# Reshaping a minibinder against a bacterial plasmid stabilization protein

A tryptophan on a strand stands out in this binding site, beside helices carrying greasy and charged side chains. The target is a bacterial plasmid stabilization system protein, and the binder has 65 residues in three helices. Every structure and outcome here is computed, and none is measured.

Target sequence: MELVWSSAFSRKLKRLLRQNPQMKTQIEQTLEQLAIDPFDPKLGTHKLKGDLADCWSCSINYSDRIVFQFVENPETAEEILLLTLGSHDEVY

Starting binder: NPAEELYFNIRLIKLILNIIAIAAAFAEEGGVTEEEKEAFASRLKYYQSPEFKAEFREKLRKKQQ

Predicted starting complex, target first:
């Protein structure tokens, strides 16, 4: 999967890393795994509901998530748009 | 067969380039320590290993079904 970086995602990532520099490797490896296979069980990927119904969430760790969209559809997409990241309370 | 190997090789190359792009993005955000460079090199070597390639082939095969 090709990862497309939204400006919102990039700003949130910069802020999160400044506040939590210890998360750098964990986030980087999560993005690598997302590029390998977004449905790998380790990611805990699930589709969001309500206002975020076309978005998906995967786990960085117990509390932190990446929110993304498939550019076309999940079955045929070669691109993922990275939307935002943060703790559960921040991304909902 | 040759067509399946070509498809696999293209997908693997695209994946490796994407992983390098991720590493470059993180380097821009705060630089890279020597320890981080070594860890990335080790992961990159693994993604090109026979063990990973076999796993990735199987993931691609299941997606085509």
């Amino acid at each position: 999967m090709e990862l497309v970086w939204s400006s919102a995602f990039s700003r949130k990532l910069k802020r999160l890393l400044r506040q939590n520099p210890q998360m750098k490797t964990q986030i980087e490896q999560t993005l690598e795994q997302l590029a390998i296979d977004p449905f790998d069980p380790k990611l805990g990927t699930h589709k969001l509901k309500g206002d975020l119904a076309d978005c998906w969430s995967c786990s960085i760790n117990y509390s932190d998530r990446i929110v993304f969209q498939f550019v076309e559809n999940p079955e045929t997409a070669e691109e993922i748009l990275l939307l935002t990241l943060g703790s559960h309370d921040e991304v909902y | 067969n040759p067509a399946e190997e070509l498809y696999f090789n293209i997908r693997l190359i695209k994946l490796i380039l994407n992983i390098i792009a991720i590493a470059a993005a993180f380097a821009e955000e705060g630089g890279v320590t020597e320890e981080e460079k070594e860890a990335f090199a080790s992961r990159l070597k693994y993604y090109q290993s026979p063990e990973f390639k076999a796993e990735f082939r199987e993931k691609l095969r299941k997606k085509q079904q």

Each step swaps binder residues in the working design, the best one so far.

## Y47N and K59R

Y47, on helix 2, hydrogen-bonds to target E32 and rests on I36. K59, on helix 3, touches target I36 and forms salt bridges with D37 and D40. Can asparagine and arginine stand in?

Predicted affinity falls sharply, and no reliable pose emerges. Arginine keeps the charge, so suspicion leans toward the lost ring, though neither swap is isolated.

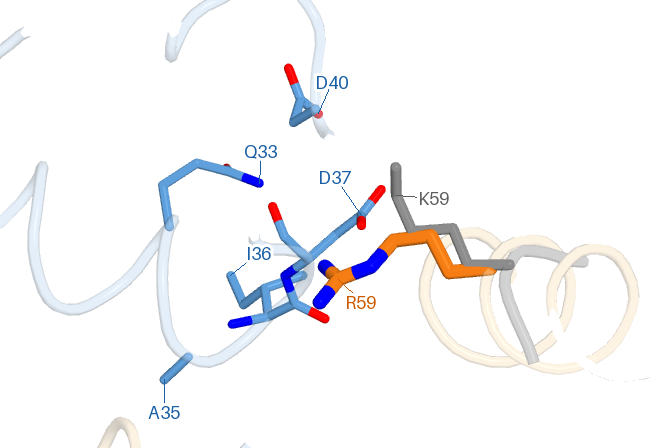
K59R overlaid on the earlier pose near target I36, D37 and D40, with the old side chain gray, the new orange and target residues blue. Here and below, any dashes link polar atoms that lie close in one sampled model; only those that persist from model to model count as bonds in the text.

## F56Y

F56, on helix 3, only grazes target I36. What does adding a hydroxyl do?

It brings a predicted gain, and Y56 joins the working design. The ring now settles against I36, probably covering that greasy side chain better.

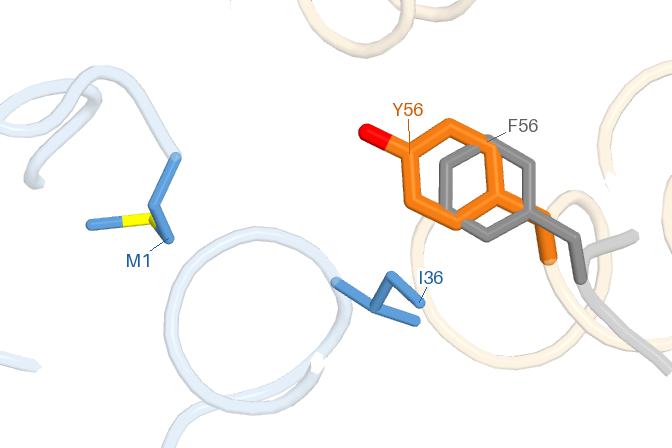
F56Y beside target M1 and I36.

## R43M and K59E

R43, on helix 2, pairs with target E28 and E32, as K59 does with target D37 and D40. What if one charge is removed and the other reversed?

The predicted loss is large, leaving no dependable pose. Methionine cannot form salt bridges, and glutamate may be repelled by the aspartates.

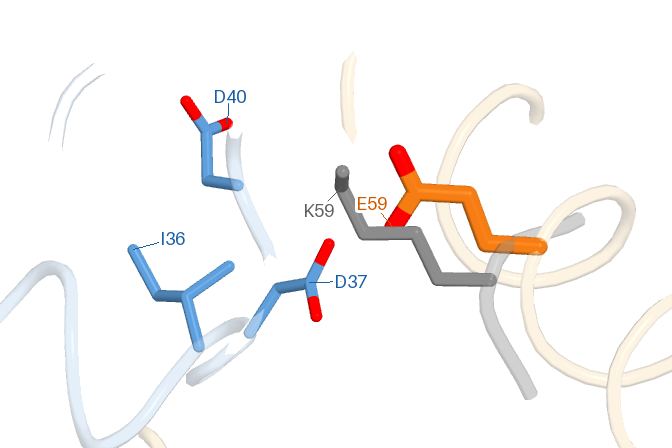
K59E overlaid on the earlier pose near target I36, D37 and D40.

## R43V and K59M

Suppose both of these acid-pairing residues become hydrophobic instead?

The variant ranks far lower and cannot be placed with confidence. Charge reversal is evidently unnecessary for such a drop, but either swap could be responsible.

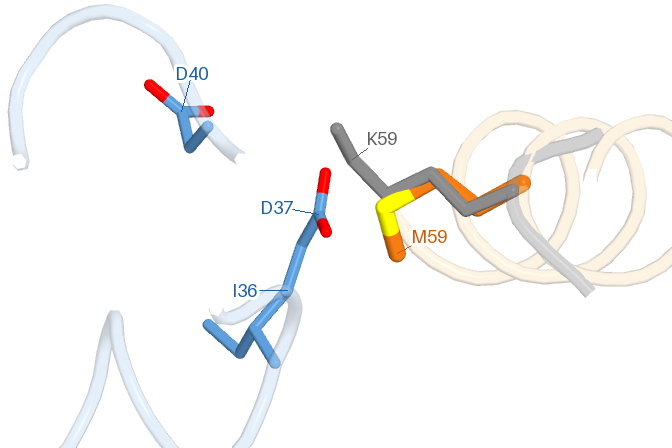
K59M overlaid on the earlier pose near target I36, D37 and D40.

## F26Y and Y47F

F26, on helix 1, nestles among target L13, L17, K24, I27, E28 and L31, while binder Y47 hydrogen-bonds to target E32. Can one ring gain a hydroxyl as the other loses one?

This is predicted to impair binding greatly. The binder sits differently, with neither ring in steady contact. A hydroxyl may suit the greasy pocket poorly, and phenylalanine cannot hydrogen-bond to E32.

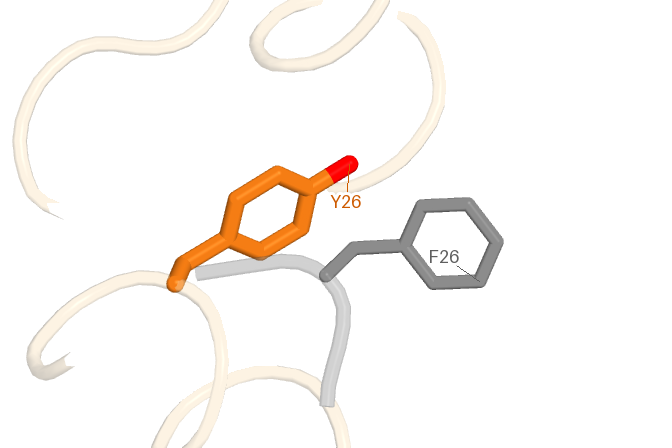
F26Y, with the earlier binder overlaid on the variant's pose.

## G31R and K63R

The backbone of loop residue G31 hydrogen-bonds to target K24, and K63, on helix 3, bonds to the backbone of target A77. How do two arginines fare?

Predicted affinity is essentially unchanged, and neither is kept. R63 preserves the A77 bond, while R31 merely brushes K24.

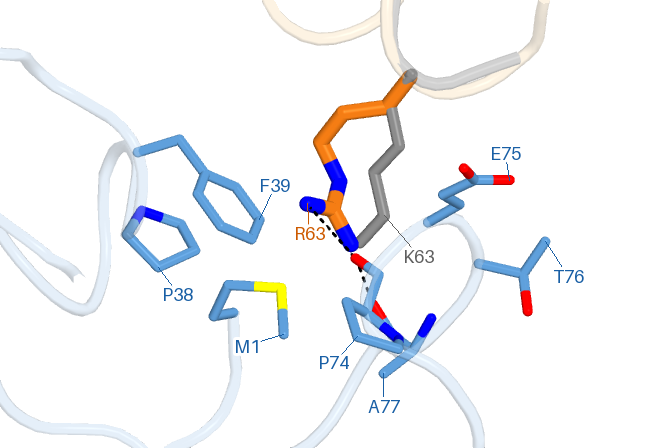
K63R near target E75, T76 and A77.

## F40A and K59F

F40, on helix 2, lightly touches target E32, and K59 pairs with the target's aspartates. What comes of removing one ring and adding another?

The design is predicted to bind worse. A40 grazes target E28, and F59 lies on D37 without salt bridges, while binder Y47 gains packing against E32. The lost bridges or weaker support for helix 2 could explain it.

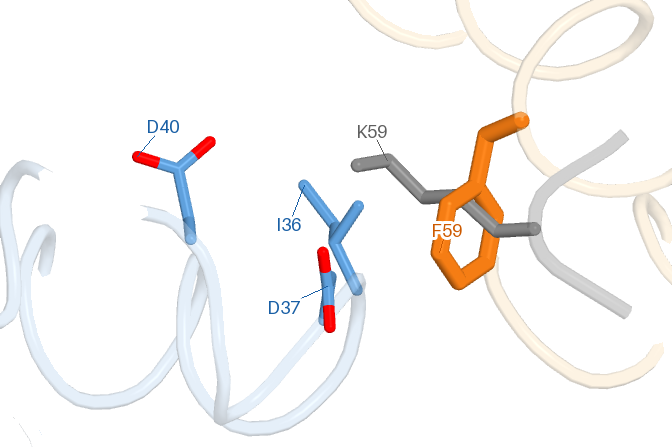
K59F beside target I36, D37 and D40.

## I22L and Y56F

I22, on helix 1, contacts target L3, L31 and E32, and Y56 leans on target I36. Do a shifted branch and a missing hydroxyl matter?

Predicted affinity falls. L22 trades target L3 for W5, and F56 again scarcely reaches I36. Undoing the earlier gain probably contributes, leaving leucine's share uncertain.

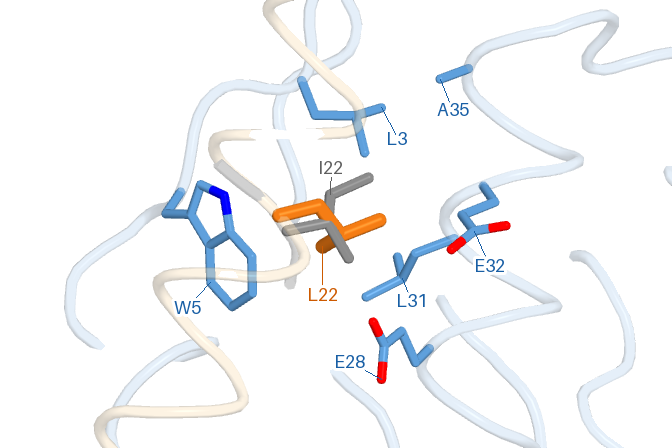
I22L among target L3, W5, L31 and E32.

## R11M and R43Q

R11, on helix 1, forms a salt bridge with target E78, as R43 does with target E28 and E32. Will neutral side chains serve?

The result is a large predicted loss, without a trustworthy pose. Charge pairing likely matters at one or both positions.

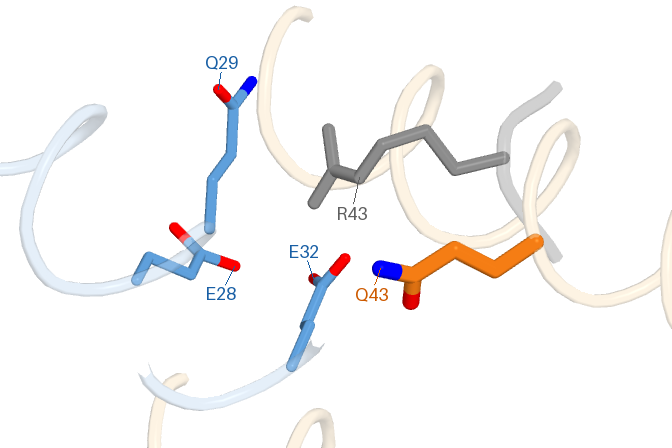
R43Q overlaid on the earlier pose near target E28, Q29 and E32.

## N18Q and K59Y

N18, on helix 1, touches target E2 and L3 and hydrogen-bonds to the backbone of M1 and L3. K59 still pairs with target D37 and D40. What about a longer amide and a tyrosine?

Predicted affinity rises, and both swaps are kept. Q18 rests on L3 and Y59 on D37, while binder I22 and A25 lose their packing on target E32 and W5, respectively. These contacts do not explain the gain, but the K59 salt bridges appear dispensable.

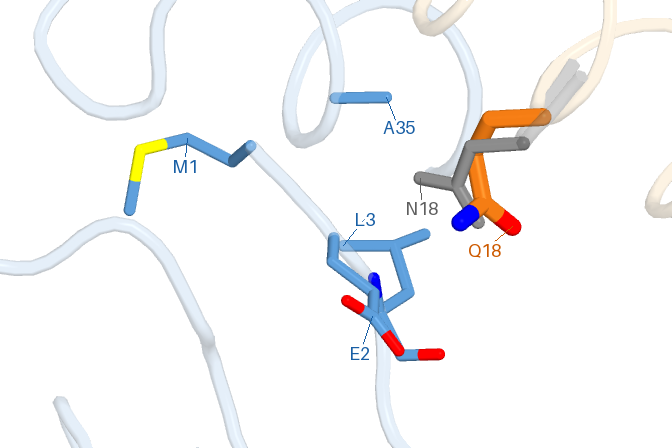
N18Q beside target M1, E2 and L3.

## R43H and K63R

R43 bridges target E28 and E32 and touches Q29, while K63 bonds to target A77. Can histidine and arginine take over?

The variant ranks far lower, with no convincing placement. Since K63R seemed harmless earlier, the likelier cause is histidine, which is shorter than R43 and mostly uncharged.

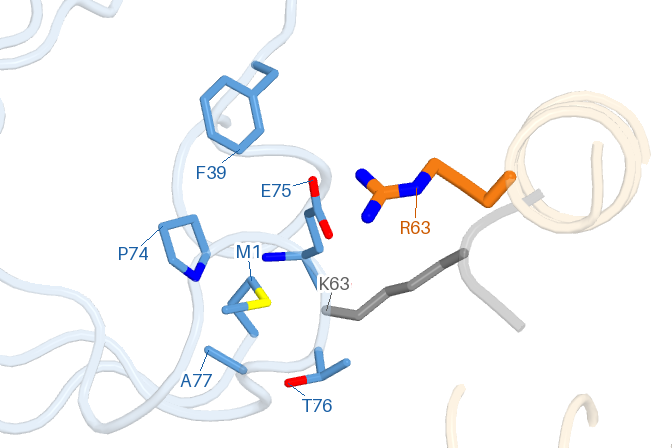
K63R overlaid on the earlier pose near target E75, T76 and A77.

## F26L and R43Q

F26 fills the pocket around target L13 and L31, and R43 holds target E28 and E32. What happens when both shrink?

Predicted affinity drops steeply, and the pose becomes uncertain. An underfilled pocket and missing salt bridges are both plausible causes.

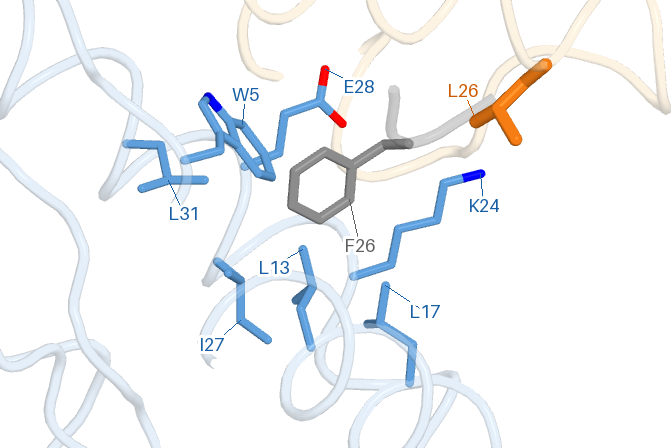
F26L overlaid on the earlier pose among target L13, L17, I27 and L31.

## Q18N and I22M

Binder Q18 and I22 both lie against target L3, with I22 also reaching L31. How do asparagine and methionine compare?

They are predicted to impair binding severely. The binder shifts, and neither residue holds a lasting contact. N18 worked in earlier designs, so flexible methionine may fit poorly where branched isoleucine sat.

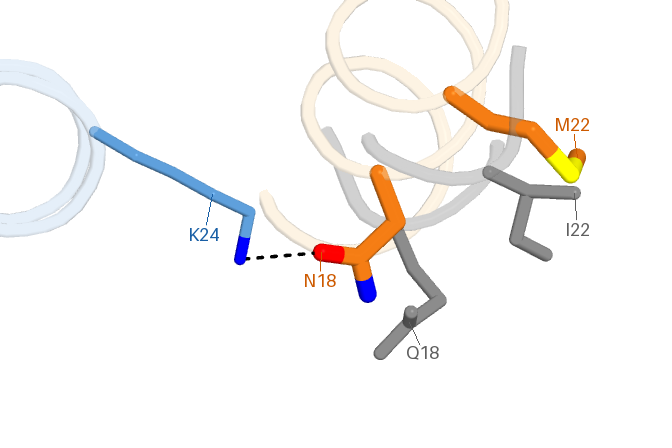
Q18N and I22M with target K24, the earlier binder overlaid on the variant's pose.

## Y56D

Y56 covers target I36. Could aspartate do that job?

This swap alone causes a large predicted loss and leaves no reliable pose. A short, charged group is presumably a poor partner for isoleucine, where either aromatic ring offers nonpolar surface.

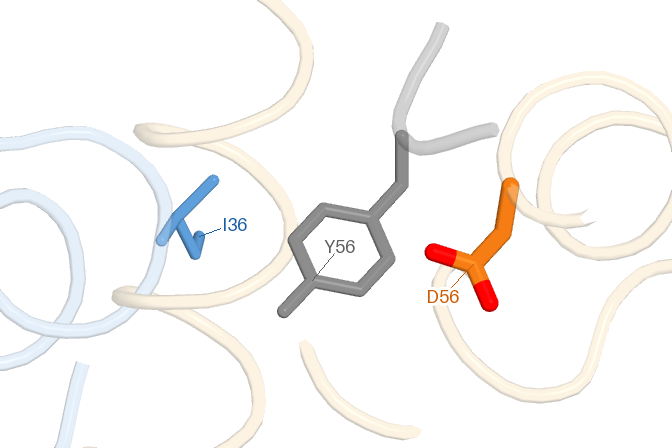
Y56D overlaid on the earlier pose near target I36.

## E29L and G30V

At the end of helix 1, E29 lies against target K14 and L17, while G30 has no consistent partner. What do two greasy side chains do here?

The design is predicted to bind better, and both carry forward. L29 meets target L13 and K14, and V30 meets L17 and K24. Binder A25 and F26 now touch target W5, and binder I22 regains E32. Together, the swaps probably extend the hydrophobic patch.

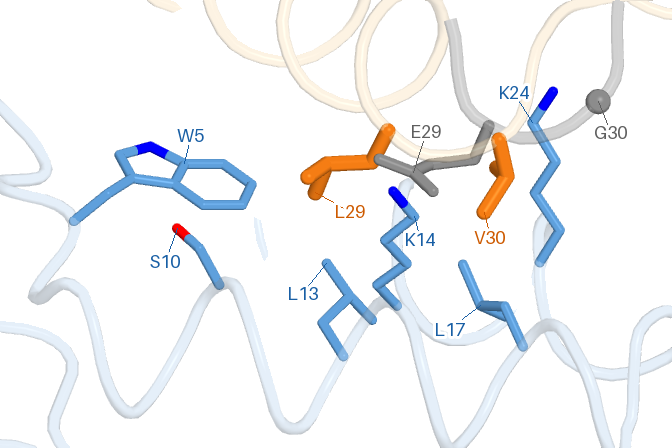
E29L and G30V near target L13, K14, L17 and K24.

## Q18H and Y47E

Q18 contacts target E2 and L3, while Y47 bonds to target E32 and rests on I36. Will histidine and glutamate suit these spots?

Predicted affinity falls a long way. H18 keeps its neighbors and adds a hydrogen bond to the L3 backbone, but E47 hardly reaches I36. Binder R11 loses its bridge to target E78, binder L15 leaves A35, and binder L29 trades L13 for W5 and S10. Replacing a ring with an acid near E32 is the likelier problem.

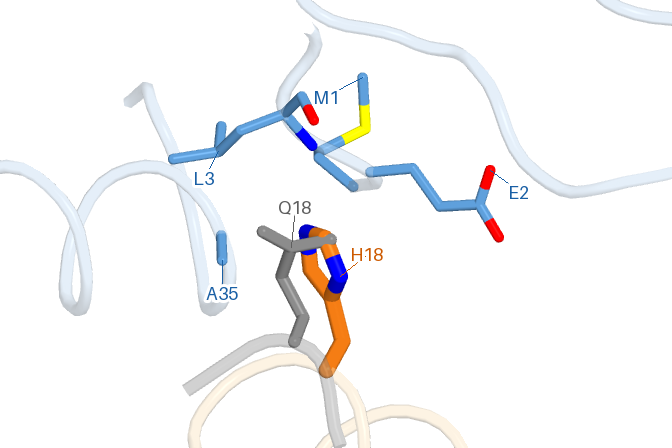
Q18H beside target M1, E2 and L3.

## F26S

F26 now touches target W5 as well as its original pocket. Is serine enough there?

The design is predicted to bind far worse and has no credible pose. This swap isolates F26, and a small polar side chain probably leaves the pocket empty.

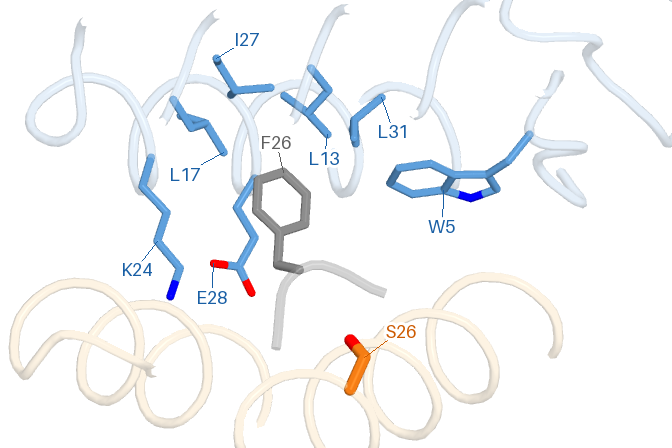
F26S overlaid on the earlier pose among target W5, L13, L17, I27 and L31.

## What this target wants

The best design carries N18Q, E29L, G30V, F56Y and K59Y. It is predicted to bind far better than the start, with a confidently modelled interface.

Final binder: NPAEELYFNIRLIKLILQIIAIAAAFAELVGVTEEEKEAFASRLKYYQSPEFKAEYREYLRKKQQ

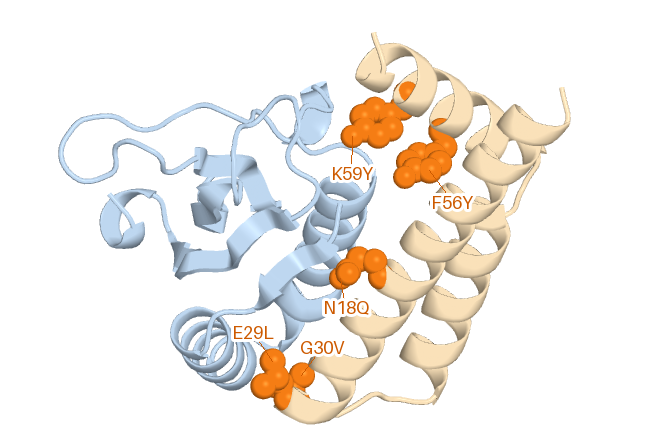
The final complex, with the target pale blue, the binder pale orange and changed side chains as orange spheres.

The predictions favor a hydrophobic face on binder helix 1: phenylalanine at 26 in the pocket beside target W5, isoleucine at 22 against target L3 and L31, and leucine and valine at 29 and 30. On helix 2, they favor arginine at 43 for target E28 and E32, and tyrosine at 47 for target E32 and I36. On helix 3, tyrosine at 56 suits target I36 best of the residues tried. Binder Q18 and Y59 help as a pair, so position 59 need not be positive.

The clearest things to avoid are serine at 26 and aspartate at 56, each a large predicted loss on its own. Every replacement of binder I22, R43 or Y47 also ranks lower, although always alongside a second swap.